# Shaping a minibinder for a Desulfomonile tiedjei protein

The target is a putative DNA-binding protein with a PD1-like DNA-binding motif, from Desulfomonile tiedjei. The site consists mostly of beta strands, with neighboring loops and a little helix.

Target sequence: MSEPFFARLPKDADLLDSITGAFKERSISKASFTVIGAVEGAVLAYYDHQERTYKSKEFSGLMEITSCSGNVSFKDGQIFVHAHIILAGHDFQCYGGHLMQGAKIFAAELHGVPIPGETPERRFDDPTGLFLWAEK

Starting minibinder, 82 residues long: GRKVIAKGRVTYAELRAILEKNRPYFSPLAFTALMGFVRAQDRQPMILESPRRVDGYTRFVEASLKPVGDLVDVTITVEDRQ

The predicted pose of the binder on its target:
């Protein structure tokens, strides 16, 4: 049973890739996590239910990570990180959504919490068009 | 107007090549996100707009990436909006 951990993620690396890397290097496949810090730029997505498509938008500039949370599971037998994030810009306006690659770390502090038991696998869920943990 | 600058049903490797060929149309952020889609062999459909401001116009480059099995339907479009 792995213990909860703290990790400082590397400056100038991609945020999503670095979160994923932190769990991979520890061989942790089932977890929850939070991140706070700051990024330079980001790409965030919103899932359009009717079109079944992620609508993505870029945000530029240095922004605070006011909230970033998610889970770790399997997709196609590989460690997969699903994260949502809220970023605050220089005017304190917040932008939120599904975290994509593109966010360059200025500073990021990860708190990872492993969860016992069998790691869930994401599969295509026809009612939503998303890859979700199987229901039963 | 709206102009399609790339369209096809391609492998993820071919998608990478299309994105690299069209890199000058994208912002660095957009290009990074699109390359992330390729590296992950992401199976979730996505659309990303990459705006640029040019002489009183806002130009949008839109990439639509729609996986179909092991392939991706890609459409890259340029549109000028005022």
């Amino acid at each position: 049973m792995s213990e909860p951990f703290f990790a400082r993620l590397p400056k100038d690396a991609d945020l999503l890739d670095s979160i994923t890397g932190a769990f991979k290097e520890r061989s942790i496949s089932k977890a929850s996590f939070t991140v706070i810090g700051a990024v330079e730029g980001a790409v965030l997505a919103y899932y359009d239910h009717q079109e079944r498509t992620y609508k993505s938008k870029e945000f530029s500039g240095l922004m605070e990570i006011t909230s970033c949370s998610g889970n770790v599971s399997f997709k196609d037998g590989q460690i997969f990180v699903h994260a949502h994030i809220i970023l605050a810009g220089h005017d304190f306006q917040c932008y939120g959504g599904h975290l994509m690659q593109g966010a360059k770390i200025f500073a990021a502090e990860l708190h990872g919490v492993p969860i016992p038991g069998e790691t869930p696998e994401r599969r295509f869920d026809d009612p939503t068009g998303l890859f979700l943990w199987a229901e039963k | 107007g709206r102009k399609v600058i790339a369209k096809g049903r391609v492998t993820y490797a071919e998608l990478r090549a299309i994105l690299e060929k069209n890199r000058p149309y994208f912002s660095p952020l957009a290009f990074t996100a699109l390359m992330g889609f390729v590296r992950a062999q992401d199976r979730q459909p996505m659309i990303l707009e990459s705006p640029r401001r040019v002489d009183g116009y806002t130009r949008f480059v839109e990439a639509s990436l729609k996986p179909v099995g092991d392939l991706v339907d890609v459409t890259i479009t340029v549109e000028d909006r005022q």

All structures and changes in binding described here are computed, and none is confirmed by measurement. Each round applies a few swaps to the binder, always beginning from the best design so far and comparing against it.

## The second helix and its flanking loops

Q: Round 1 tries R39S, Q44E and I47F. R39 forms a salt bridge with target D17, Q44 rests on target Y54, L130 and F131, and I47 lies against target T53 and K55. How does the trio fare?

A: Predicted affinity is lower. S39 loses the bridge, F47 loses contact with T53, and E44 shifts a hydrogen bond from the backbone of target G129 to that of F131. Any of these could contribute.

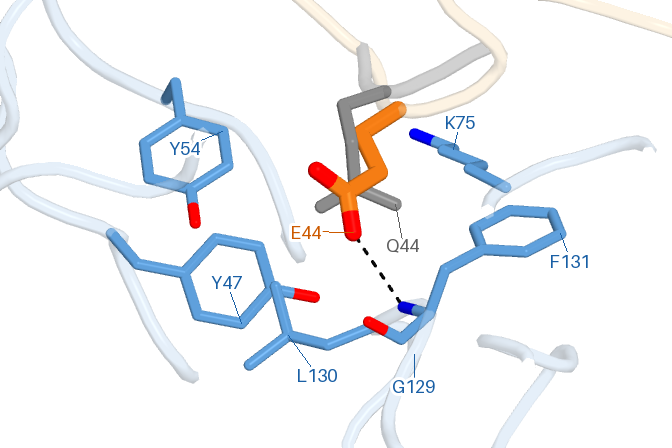
Q44E near target Y54, G129, L130 and F131, with the old side chain gray, the new one orange and target residues blue. Only one of the repeated predictions is pictured each time, with dashes for its possible hydrogen bonds; the discussion ignores those that don't recur across predictions.

Q: Loop residue F26 and second-helix residue A40 make no lasting contact with the target. What do F26L and A40M do in round 2?

A: The pair is expected to help, and both swaps carry forward. M40 grazes target Q101, while binder L29 gains contact with target A42. The helix may settle more snugly, though neither swap can be credited alone.

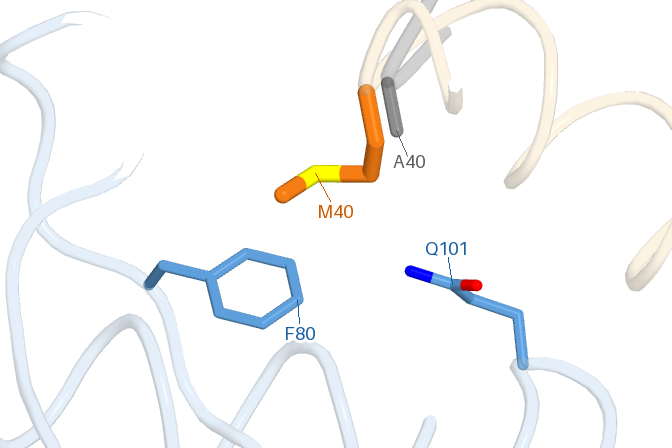
A40M beside target F80 and Q101.

Q: Round 3 makes two loop swaps, S27R and D42E. S27 hydrogen-bonds to target E58, and D42 just reaches target K75. What follows?

A: Predicted affinity is much lower, even though R27 forms a salt bridge with E58 and a hydrogen bond with target S60, and E42 bridges to K75. Binder L29 loses target G102. Exposed charge pairs compete with water and may not repay disturbed packing.

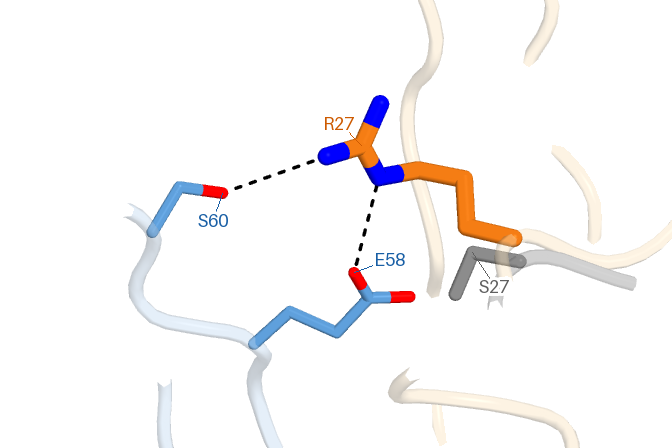
S27R with target E58 and S60.

Q: What about N22L, M40D and Q41N in round 4? Of the old residues, only M40 meets the target, lightly, at Q101.

A: Predicted affinity is about the same, so the swaps are not kept. D40 hydrogen-bonds to Q101, apparently for little net gain.

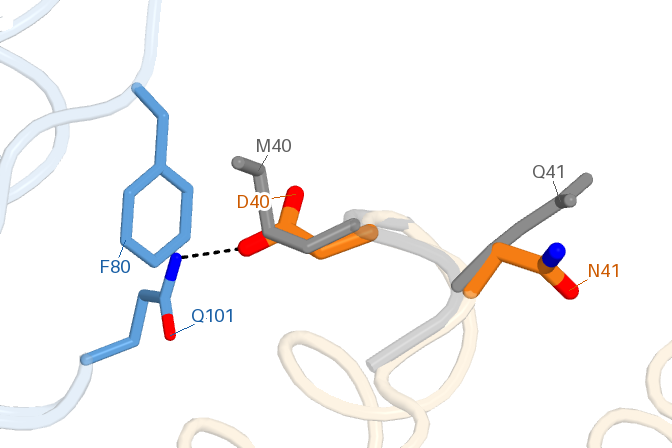
M40D and Q41N near target F80 and Q101.

## The second strand and its neighbors

Q: The binder's second strand pairs with a target strand, placing L48 against target S56 and K57. Round 5 combines L48M with S27L, at the serine bonded to target E58, and K66I, which lies off the interface. What is the effect?

A: The calculation strongly disfavors it. M48 trades K57 for target V43. L27 touches E58 but its side chain cannot hydrogen-bond, and binder S50 loses its own bond to E58. Binder L29 also leaves target A42 and G102. Stripping polar partners from a glutamate is one plausible cost.

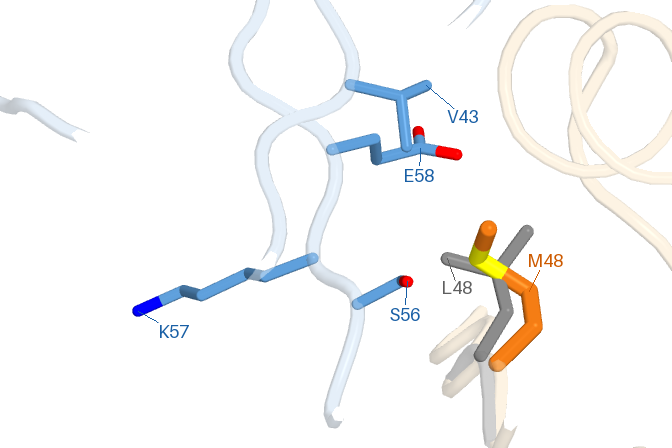
L48M among target V43, S56, K57 and E58.

Q: Round 6 pairs E49P with K66R. E49 brushes target S56 and E58, while third-strand K66 has no regular partner. How does this compare?

A: Predicted affinity is far lower. The binder cannot be placed reliably on the target, so contacts cannot explain the drop or assign it to either swap.

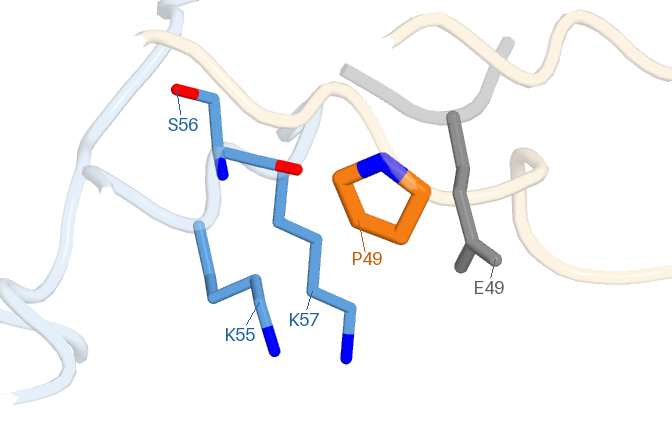
E49P, with the variant laid onto the earlier design's pose, near target K55, S56 and K57.

Q: Helix residue T32 sits on target Q101 and G102, L48 on target S56 and K57, and S50 bonds to target E58. What happens with T32N, L48V and S50A in round 7?

A: They are expected to hurt considerably. Binder I47 gains a backbone hydrogen bond to S56, but all three new residues merely skim the target. The shorter strand side chains and more polar asparagine probably fill the interface less well.

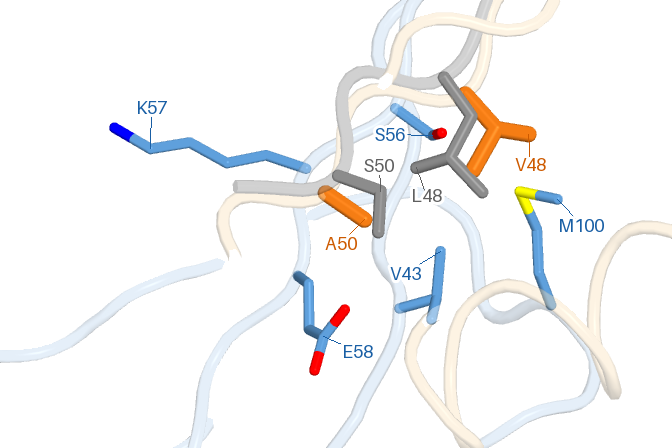
L48V and S50A facing target S56, K57, E58 and M100.

## The helix face and the loop beyond it

Q: Round 8 tries L29M, R43I and Q44F. L29 nestles against target G41, A42, E58 and G102. R43 bridges to target D76 and leans on target F131, while Q44 bonds to the target backbone at G129 and F131. What is the result?

A: Predicted affinity is sharply lower. M29 exchanges G102 for target F59. I43 and F44 keep their packing but lose the salt bridge and hydrogen bonds, suggesting that this loop needs more than nonpolar surface.

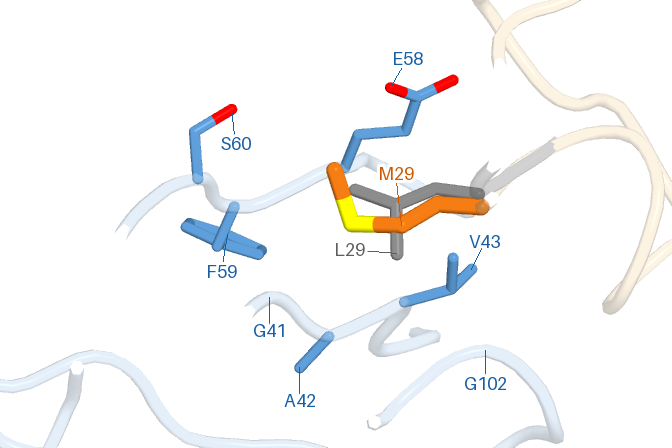
L29M among target G41, A42, E58, F59 and G102.

Q: A33 faces target V43, Q44 lies on target Y54, L130 and F131, and P45 touches target T53. How do A33W, Q44S and P45Q fare in round 9?

A: They are heavily disfavored by the calculation. W33 reaches target M100 and the Q101 backbone, and Q45 hydrogen-bonds to T53. However, S44 loses steady contact, binder T32 leaves target Q101 and G102, and binder I47 leaves target K55. Serine may be too short, and tryptophan may pry the helix away.

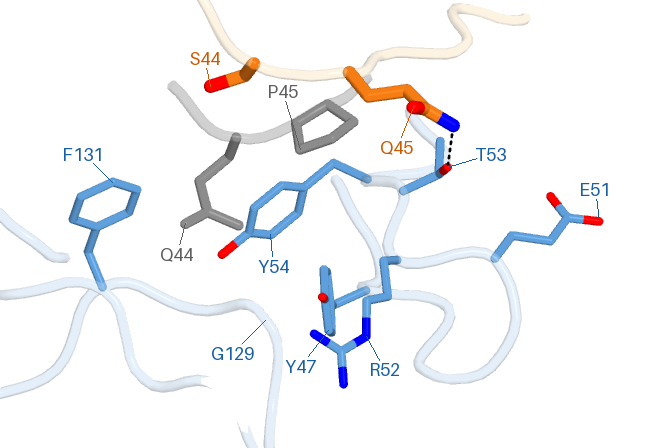
P45Q and Q44S near target T53, Y54, G129 and F131.

Q: Round 10 makes A33V, against target V43, and R43K, at the arginine contacting target D76 and F131. What do these swaps do?

A: Predicted affinity is much lower. V33 still meets V43, but binder T32 loses target Q101 and G102, and binder L48 loses target K57. K43 keeps F131 without the salt bridge. Branched valine may crowd the helix, and lysine may lack arginine's reach.

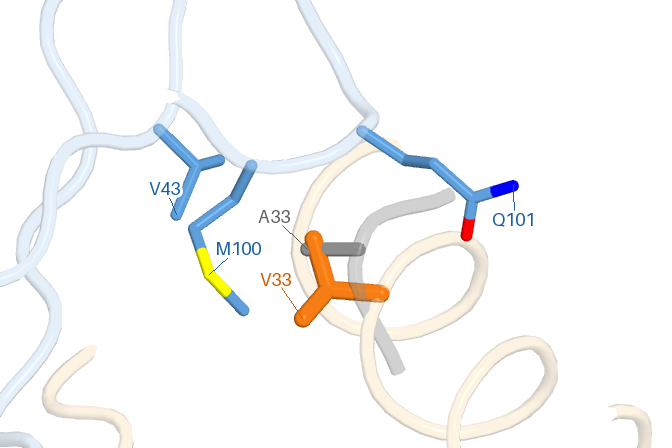
A33V beside target V43, M100 and Q101.

Q: T32 rests on target Q101 and G102, and M40 grazes Q101. What comes of T32L and M40D in round 11?

A: The pair is expected to hurt. L32 retains only G102, while D40 stays marginal. Since M40D is part of a neutral combination in round 4, T32L is the likelier cause, perhaps through a poorer fit.

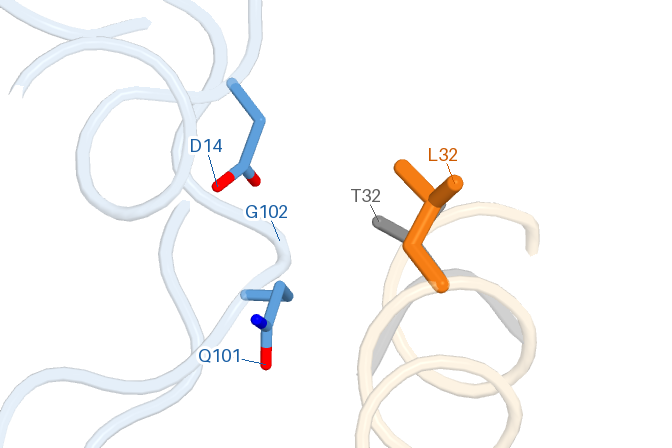
T32L near target D14, Q101 and G102.

Q: Round 12 changes both ends of this helix with P28D and M40N. P28 has no steady partner, and M40 only brushes target Q101. Does the prediction move?

A: Predicted affinity is essentially unchanged, and the best design so far stays. D28 remains free, N40 still brushes Q101, and binder L29 adds target V43. Position 40 appears tolerant.

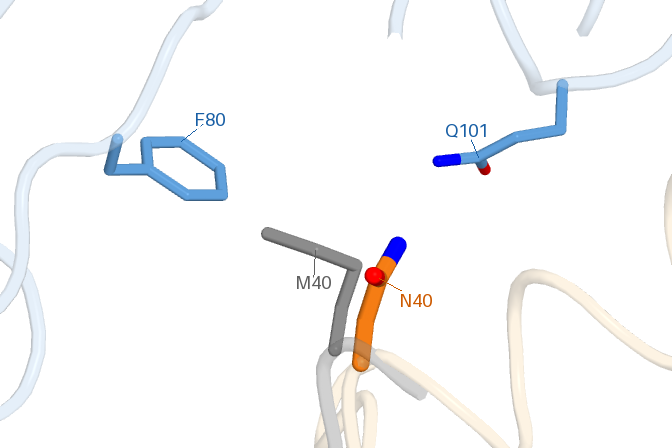
M40N beside target F80 and Q101.

## The binder's sheet

Q: Round 13 combines E49P, P51K and F60Y. E49 lightly touches target S56 and E58, while P51 and third-strand F60 lack steady target contacts. How does this set fare?

A: Predicted affinity is higher, and all three swaps carry forward. The new residues add no contacts, but binder L48 gains target V43 as S50 gives up its bond to target E58. The sheet may adjust its seating. Given round 6, the effect of E49P seems to depend on the swaps that accompany it.

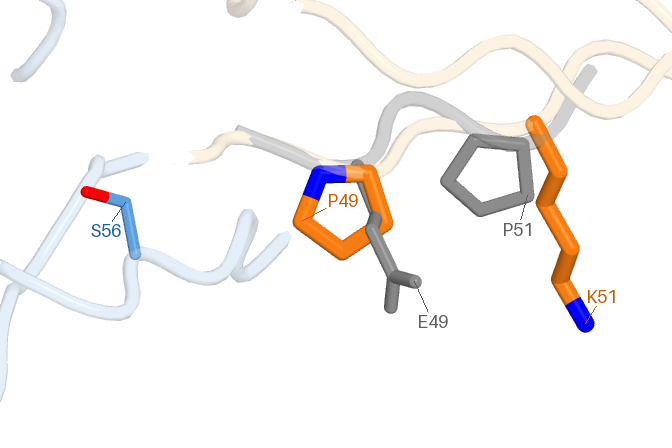
E49P and P51K near target S56.

## The helix face and the scaffold around it

Q: L29 now contacts target G41, A42, V43, E58 and G102, and A33 shares V43. What do L29M and A33I do in round 14?

A: They are expected to hurt badly, and no dependable bound arrangement emerges. Crowding would fit the earlier enlargements at position 33, but there are no reliable contacts to confirm it.

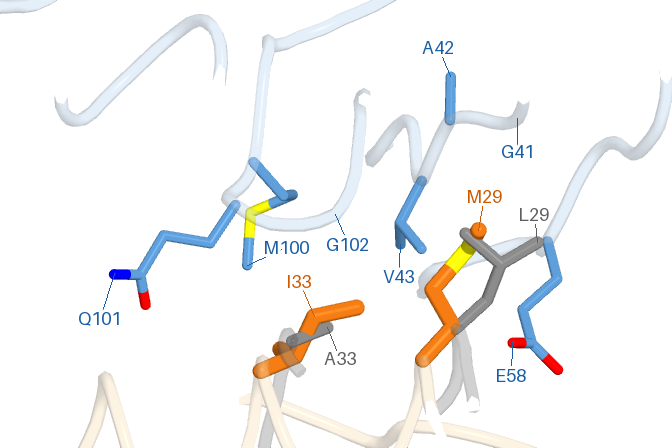
L29M and A33I with target G41, A42, V43, E58 and G102.

Q: Round 15 tries R16E and P24A in the first helix, where neither old residue steadily touches the target. What changes?

A: The calculation shows no clear preference, so neither is kept. Both new residues remain out of contact.

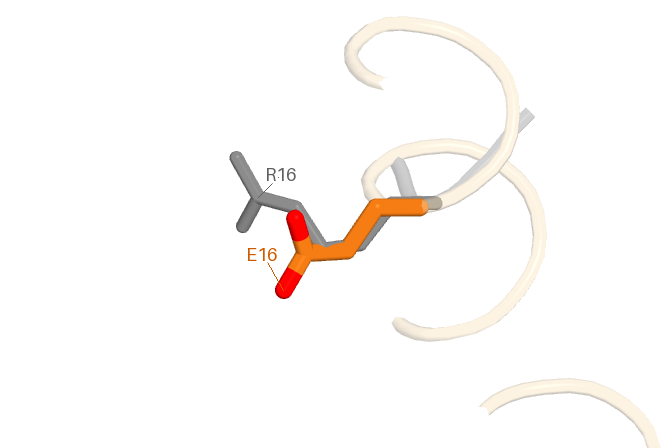
R16E, with no target residue close enough to draw.

Q: And R16E with first-strand K3R in round 16, where K3 also lacks a target partner?

A: Predicted affinity holds about level, and the swaps are set aside. Neither new side chain reaches the target, which probably explains why even a charge reversal matters little.

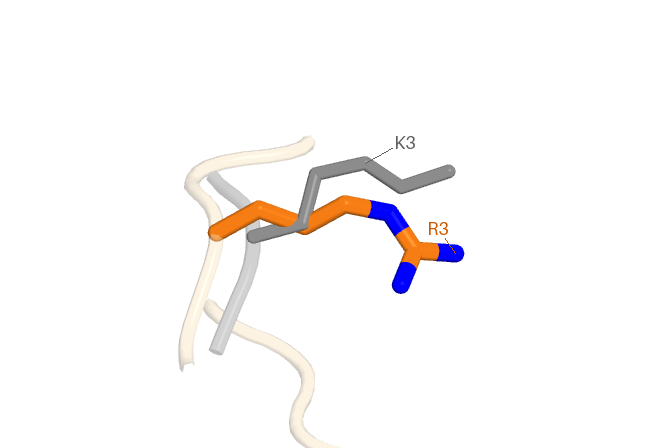
K3R, with no target residue near enough to show.

Q: Round 17 makes S27D, at the serine bonded to target E58, and A33G, at the alanine against target V43. What is the outcome?

A: The calculation strongly disfavors the pair and yields no trustworthy placement, so any reason is conjecture. Aspartate could repel E58, while glycine removes a packing methyl group and tends to loosen helices.

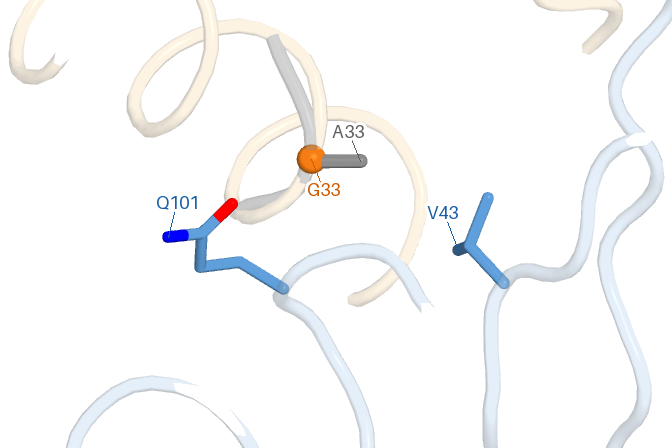
A33G, with the variant laid onto the earlier design's pose, near target V43 and Q101.

## The whole interface

The best design overall comes from round 13 and carries F26L, A40M, E49P, P51K and F60Y. Its predicted affinity is higher than the starting design's, and its interface is modelled with confidence.

Final sequence: GRKVIAKGRVTYAELRAILEKNRPYLSPLAFTALMGFVRMQDRQPMILPSKRRVDGYTRYVEASLKPVGDLVDVTITVEDRQ

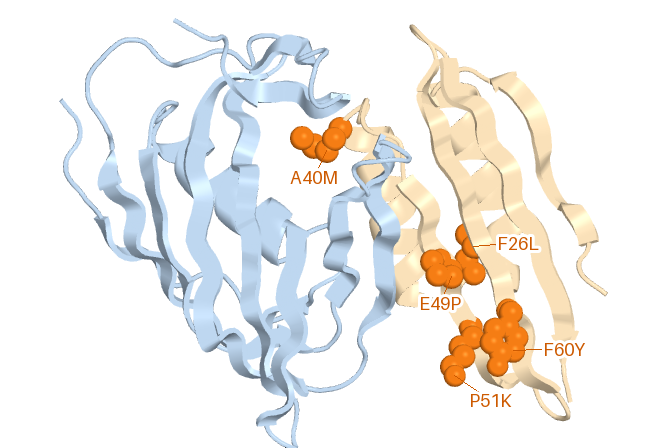
The final complex, with the target pale blue, the binder pale orange and side chains that differ from the start as orange spheres.

The predictions favor a closely fitting helix face on the binder: leucine at 29 against target G41 to V43, threonine at 32 over target Q101 and G102, and alanine at 33 against target V43. Around it, they favor a small hydrogen-bond donor, S27, for target E58, and arginines at 39 and 43 for target D17 and D76. Glutamine at 44 supplies a long, neutral side chain along target Y54, L130 and F131.

Binder P45 and I47 pair with the target backbone at Y54 and S56, while nonpolar M46 covers target M100 and L48 covers target V43, S56 and K57.

Because the swaps come in groups, individual preferences remain inferences. Still, the predictions argue against resizing position 33, shortening 44 or 48, or sacrificing existing packing for new polar contacts. They favor keeping the central residues intact and varying positions that touch the target lightly or not at all.